User: What surface of the target does the binder cover?

Model: A largely hydrophobic patch of strands, helices and loops on V-type ATP synthase subunit F, from unclassified Bacillota. The minibinder lays two helices across it. All structures and binding effects described here come from prediction, not from experiment.

User: Here is the target: MHKIAVIGDEDSILGFRALGVSVFPVRSGKEAETALRSAARQGYAVIYITEGYAGEIIDAITEYGRKPLPVVLTIPDFRGNRGAAMEKIRRTVEKALGADILFGKEGNA

And the starting binder, our first template: MSKEEKKKELIEIKEFKIPAEIINLLINSAKLIITGIELKEAPEEEKKKIEKEHKRLKKIIAENAKKLGKLQEEVEKLLEELES

Backbone model:
């Protein structure tokens, strides 16, 4: 069973909750690390963490980067500048897809 | 459409429609990653099913990106109309 989790400030993850995705609201880096490790134990395959908390727990995220599961990805806080958030989302999806399907030119000739 | 209606539509697109489409894009991208993991681990008899889902998600993601592009074009059009 493969699941998606989103960890972050409640305001930043509201849209994911509304669309039925498992969310872990947190208020500190310590809570974010606990949520990350808990989600990993529960078998979540992809875990998004908002960048504000991701920066506070880089060591824990790096540990999971050495394993095939879970895939931990940083996403922007949606409370701030949406232009900067759009570019960071583009990079996140490009890593996930391994291709330039989003926002870019199509490969059709 | 009046100036006031155009301003309301602009707010609706920028504050609600675009953010919602971005969230959908992220959810579907995560699902695509999961199918890639499943393909590496799945027994042979299940691979065709997972490959079908992987292809389906690629199409949905392309549709998400196209809709996001159309919403951005709508924003540009409304901004031009409000300046005239």
């Amino acid at each position: 069973m493969h699941k998606i989790a989103v960890i972050g400030d409640e305001d930043s993850i509201l849209g994911f909750r509304a669309l039925g995705v498992s969310v872990f609201p947190v208020r500190s880096g310590k809570e974010a690390e606990t949520a990350l490790r808990s989600a990993a134990r529960q078998g979540y395959a992809v875990i998004y963490i908002t960048e504000g908390y991701a920066g506070e727990i880089i060591d824990a995220i790096t540990e999971y980067g050495r394993k095939p599961l879970p895939v931990v990805l940083t996403i922007p806080d949606f409370r701030g500048n949406r232009g900067a958030a759009m570019e960071k989302i583009r990079r996140t999806v490009e890593k996930a897809l391994g291709a330039d399907i989003l926002f870019g030119k199509e490969g059709n000739a | 459409m009046s100036k006031e209606e155009k301003k309301k539509e602009l707010i609706e697109i920028k504050e609600f429609k675009i953010p919602a489409e971005i969230i959908n894009l992220l959810i579907n991208s995560a699902k695509l990653i999961i199918t890639g993991i499943e393909l590496k681990e799945a027994p042979e008899e299940e691979k065709k099913k997972i490959e079908k889902e992987h292809k389906r998600l690629k199409k949905i993601i392309a549709e998400n990106a196209k809709k996001l592009g159309k919403l951005q074009e709508e924003v540009e059009k409304l901004l031009e109309e409000l300046e005239s």

What do the binder mutations I37D and Q72R do?

Model: I37, on helix 1, rests against target L69, while Q72, on helix 2, grazes target M86. The variant ranks worse and has no reliable pose. Putting a charge on a hydrophobic contact may hurt, but either mutation could be responsible.

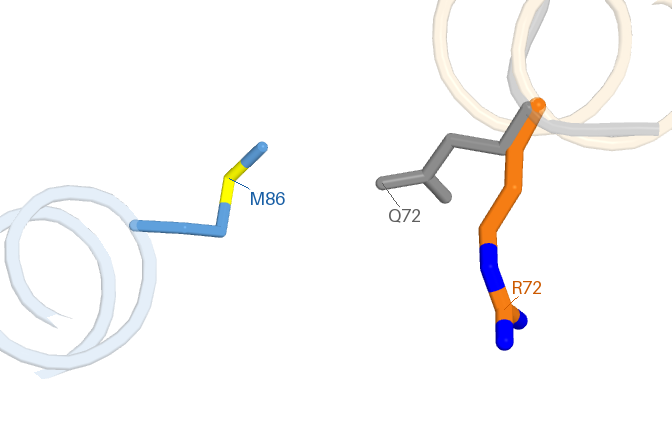
Q72R near target M86, overlaid on the template's pose, with the old side chain gray, the new one orange and target residues blue. Here and below, any dashes link polar atoms that lie close in one sampled model; a bond that most other predictions lack is treated as absent in the text.

User: What about I22F with L26F?

Model: On helix 1, I22 touches target F78, M86 and I89. L26 meets target F16, Y48 and F78, with a backbone hydrogen bond to Y48. Predicted affinity is about unchanged, so the template stays. Both rings reach target P76, and F26 trades F78 for I75, suggesting room for aromatics here.

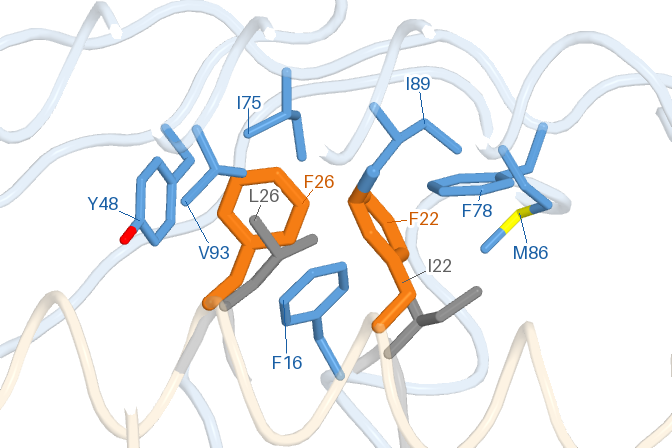
L26F and I22F among target F16, Y48, I75, F78 and I89.

User: And I23W with L26G?

Model: I23 lies against G15, F16 and L19 on a target helix, and L26 also covers F16. The pair is predicted to weaken binding, and the pose becomes uncertain. Tryptophan may crowd the site, while glycine removes packing and tends to destabilize helices.

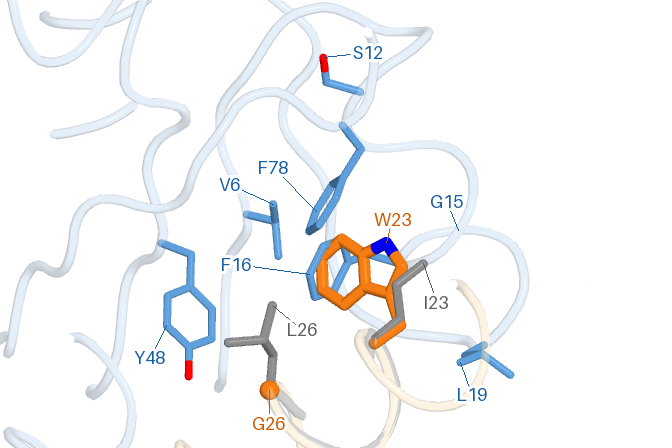
I23W and L26G overlaid on the template's pose near target F16, L19 and Y48.

User: How do L26Y and I27V fare?

Model: Beside L26, I27 contacts target F16, L19 and V21. This variant ranks better and becomes the template. V27 keeps those partners, while Y26 spans target F16, Y48, I75, P76 and I89 and retains the hydrogen bond. That wider reach probably helps, though the mutations are not separated.

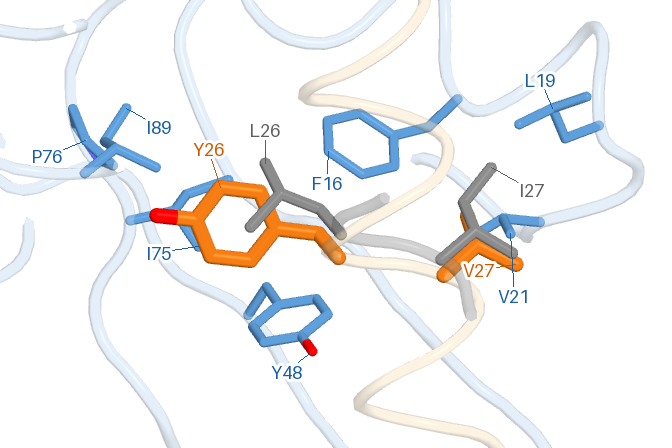
L26Y and I27V with target F16, L19, V21, Y48, I75, P76 and I89.

User: What happens with E15Q and Y26V?

Model: E15, on helix 1, forms a salt bridge with target R82, and Y26 lies in its aromatic surroundings. Predicted affinity decreases. The pose shifts, Q15 has no lasting partner, and V26 falls short of target P76. Both the lost charge and the smaller side chain could contribute.

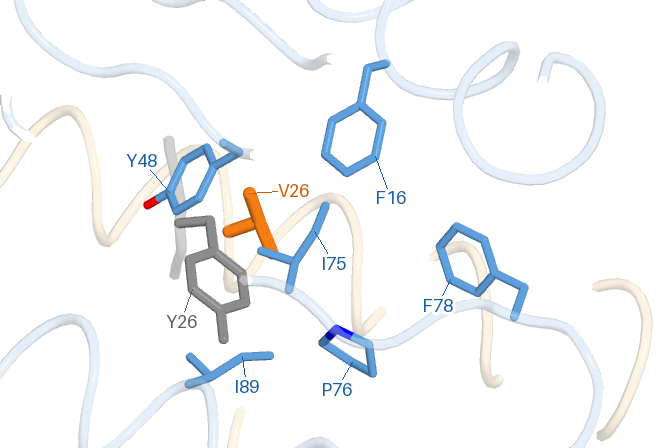
Y26V among target F16, Y48, I75, P76 and I89.

User: V27W and E41H?

Model: V27 sits against target F16, L19 and V21, and E41 only brushes target H2. The variant ranks far worse, with no dependable pose. A site that accepts valine and isoleucine may be too tight for tryptophan.

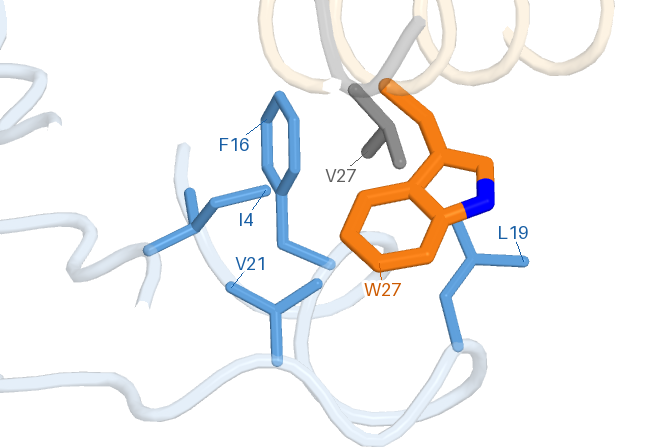
V27W near target I4, F16, L19 and V21.

User: What does A62V do alone?

Model: A62, on helix 2, makes slight contact with target L97. The mutation is predicted to weaken binding greatly, and the binder cannot be placed reliably. So light a contact does not explain this, but a branched side chain may disturb the helix or its packing.

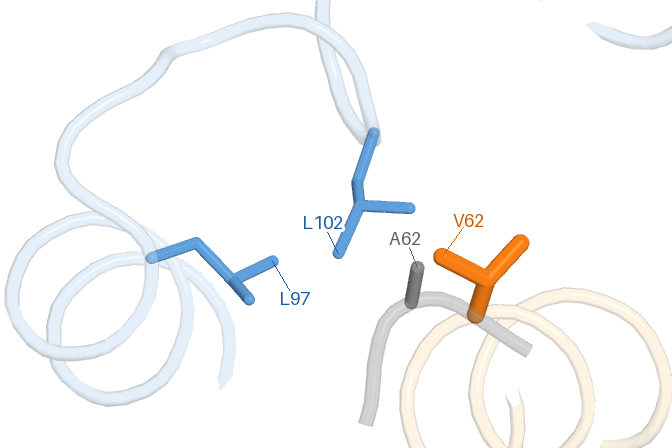
A62V near target L97 and L102.

User: And Q72D with E76D?

Model: On helix 2, Q72 grazes target M86 and E76 has no consistent partner. Predicted affinity increases sharply, and both mutations enter the template. Each aspartate forms a salt bridge with target R82, and D72 also rests on M86. Binder A65, L68 and V75 gain contacts with target V93, I89 and R82, respectively. The short acidic side chains plausibly draw helix 2 closer.

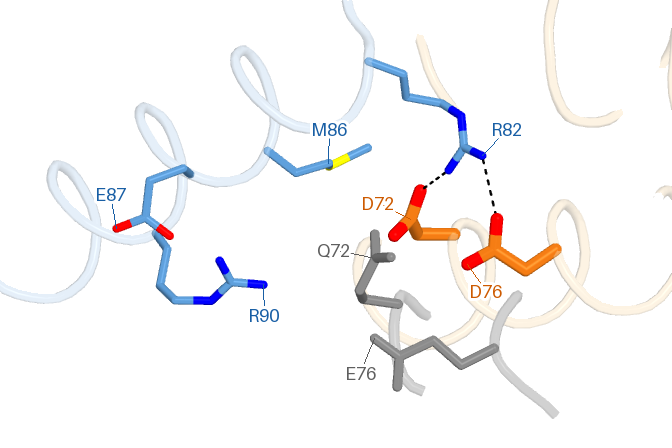
Q72D and E76D with target R82, M86, E87 and R90.

User: How about A65T and D76A?

Model: A65 touches target V93, and D76 pairs with target R82. The variant ranks worse. Neither replacement holds a contact, and binder L68 loses target I89, so helix 2 appears to loosen.

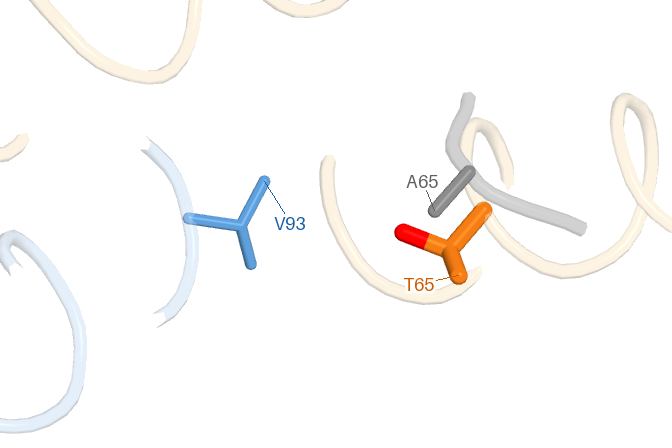
A65T near target V93.

User: I23L and E38Q?

Model: I23 covers target G15, F16 and L19, whereas E38, on helix 1, now has no stable contact. Together they are predicted to weaken binding. L23 misses L19, and Q38 merely brushes target H2. Shape may matter at 23, since leucine is the same size as isoleucine.

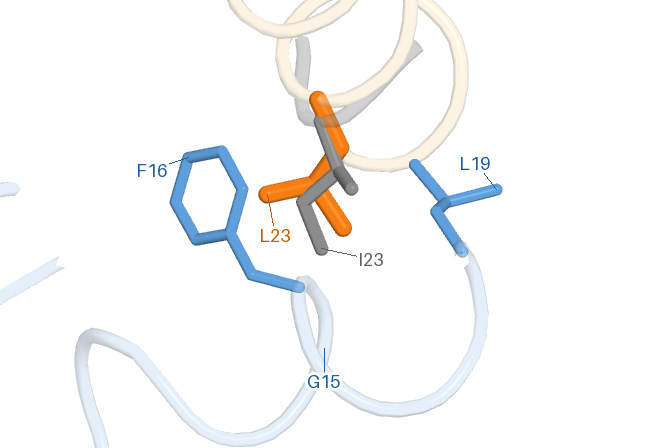
I23L with target G15, F16 and L19.

User: What about V27I with A30V?

Model: V27 meets target F16, L19 and V21. A30, on helix 1, nestles against I4, V46 and Y48 on the target's strands, with a backbone hydrogen bond to Y48. Predicted affinity decreases steeply, and no trustworthy pose emerges. The starting binder accommodates I27, so crowding at 30 is the likelier cause.

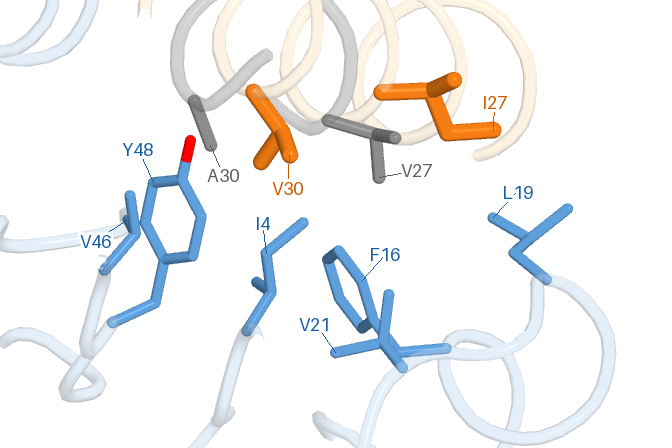
V27I and A30V near target I4, F16, V21, V46 and Y48.

User: And L32V with L68V?

Model: L32, on helix 1, touches target A96, and L68, on helix 2, touches target M86 and I89. This pair ranks worse. V32 only skims target D100, and V68 keeps M86 alone. Valine seems too short, despite a few new contacts elsewhere.

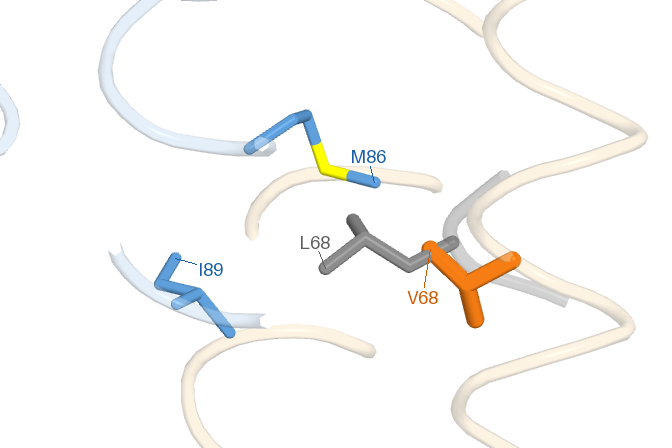
L68V with target M86 and I89.

User: What do L32A and A65R do?

Model: L32 and A65 contact A96 and V93 on the same target helix. The variant is predicted to weaken binding. Both contacts vanish, as does the bridge from binder D76 to target R82. Alanine may not reach, and arginine probably suits the hydrophobic spot poorly.

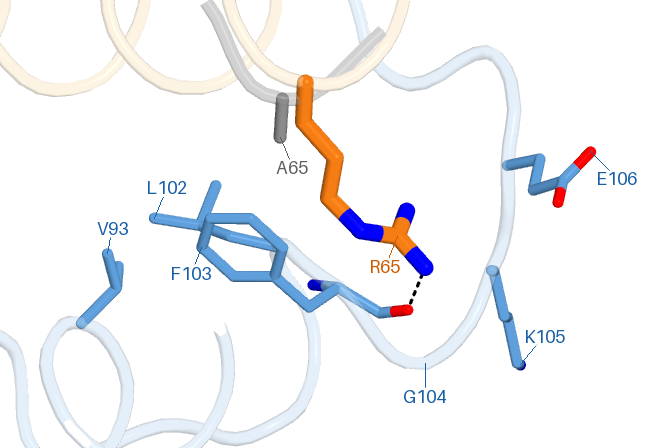
A65R near target V93, L102 and F103.

User: I23Y and E38A?

Model: I23 lies on target G15, F16 and L19, and E38 lacks a regular partner. The variant ranks much worse. The pose moves, Y23 just grazes L19, and A38 holds no contact. As with tryptophan, a large ring may not fit at 23.

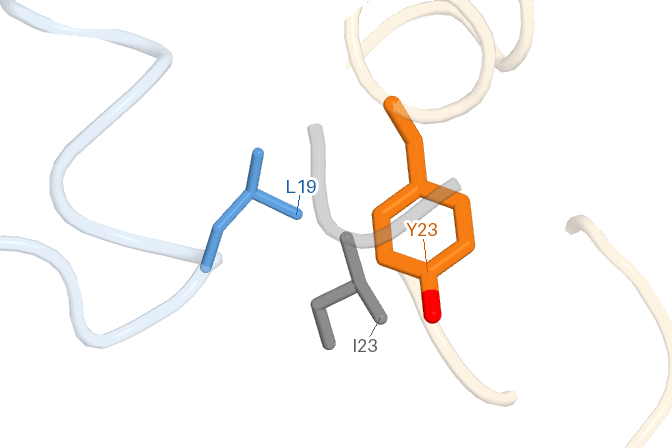
I23Y near target L19, with the template overlaid on the variant's pose.

User: How do E38K and K40V fare?

Model: Neither helix 1 residue holds a persistent target contact. Predicted affinity decreases markedly, and the pose is unreliable. The contacts offer no explanation, though altered charge or helix stability might be involved.

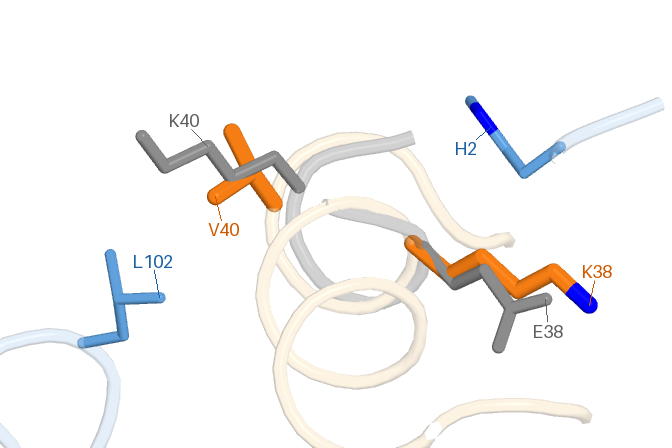
E38K and K40V overlaid on the template's pose near target H2 and L102.

User: And I18M with K58E?

Model: I18, on helix 1, lightly touches target M86, and K58, on helix 2, leans on target L97. The pair is predicted to strengthen binding and joins the template. M18 lies against target R82, E58 keeps L97, and binder Y26 gains target F78. Flexible methionine may fit this edge well, but the charge reversal could also contribute.

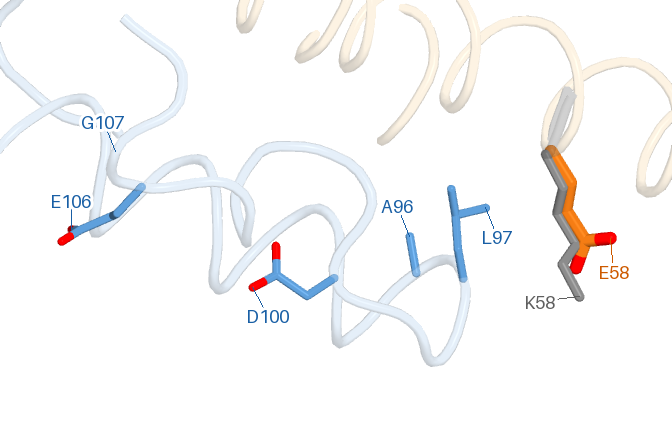
K58E near target A96, L97 and D100.

User: What about A30S and D72E?

Model: A30 sits against target I4, V46 and Y48, while D72 bridges to target R82 and touches M86. The variant ranks far worse, without a credible pose. Serine may be too polar for its site, or glutamate too long for the bridge.

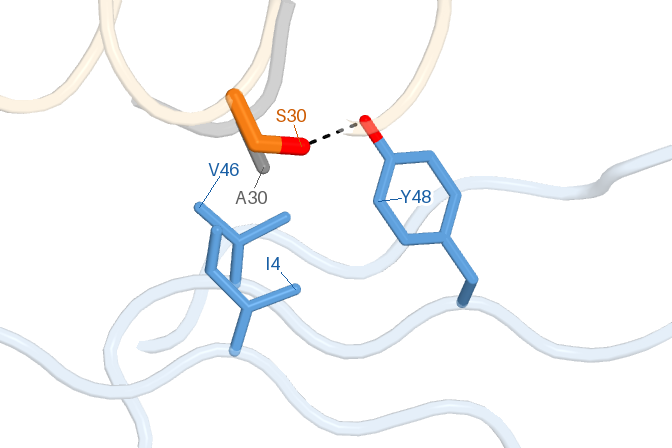
A30S near target I4, V46 and Y48.

User: And S29I?

Model: S29, on helix 1, skims target Y48 and T92. Predicted affinity increases, so the mutation is kept. I29 also brushes target V93, and binder M18 gains target F78 as Y26 loses it. A nonpolar side chain plausibly suits these neighbors, although such light contacts only partly explain the gain.

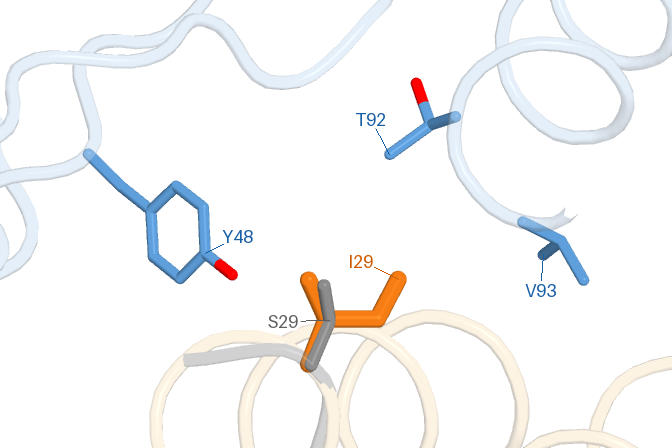
S29I with target Y48, T92 and V93.

User: Which design is best overall?

Model: The template carrying I18M, L26Y, I27V, S29I, K58E, Q72D and E76D. It ranks far better than the start, and its interface is predicted with confidence.

Its sequence is: MSKEEKKKELIEIKEFKMPAEIINLYVNIAKLIITGIELKEAPEEEKKKIEKEHKRLEKIIAENAKKLGKLDEEVDKLLEELES

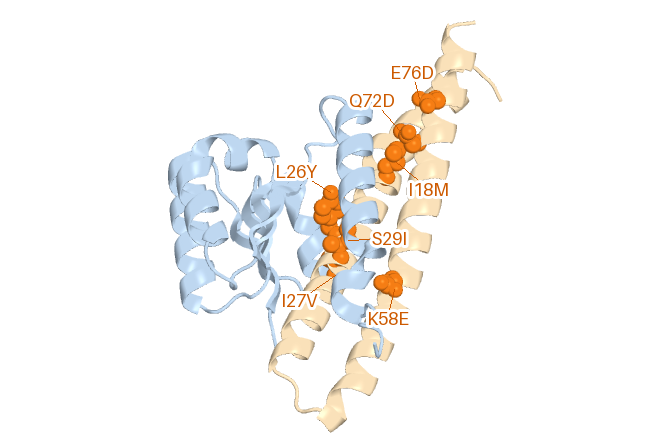
The final complex, with the target pale blue, the binder pale orange and side chains that differ from the start as orange spheres.

User: So what does this target want from a binder?

Model: The predictions favor a closely fitted hydrophobic helix 1: isoleucine at 23 and valine at 27 around target F16 and L19, tyrosine at 26 reaching from target Y48 to I89, alanine at 30 against the strands, and isoleucine at 29. Nonpolar residues at binder 18, 22, 32, 33, 34 and 37 extend that face.

On helix 2, they favor aspartates at 72 and 76 for target R82, leucine at 68 for target M86 and I89, and alanine at 62 and 65.

They disfavor large rings at 23 and 27, valine at 62, bulkier or polar residues at 30 and 65, shorter side chains at 26, 32 and 68, and charge at 37. Most of these lessons come from paired mutations, and only A62V and S29I isolate a single position.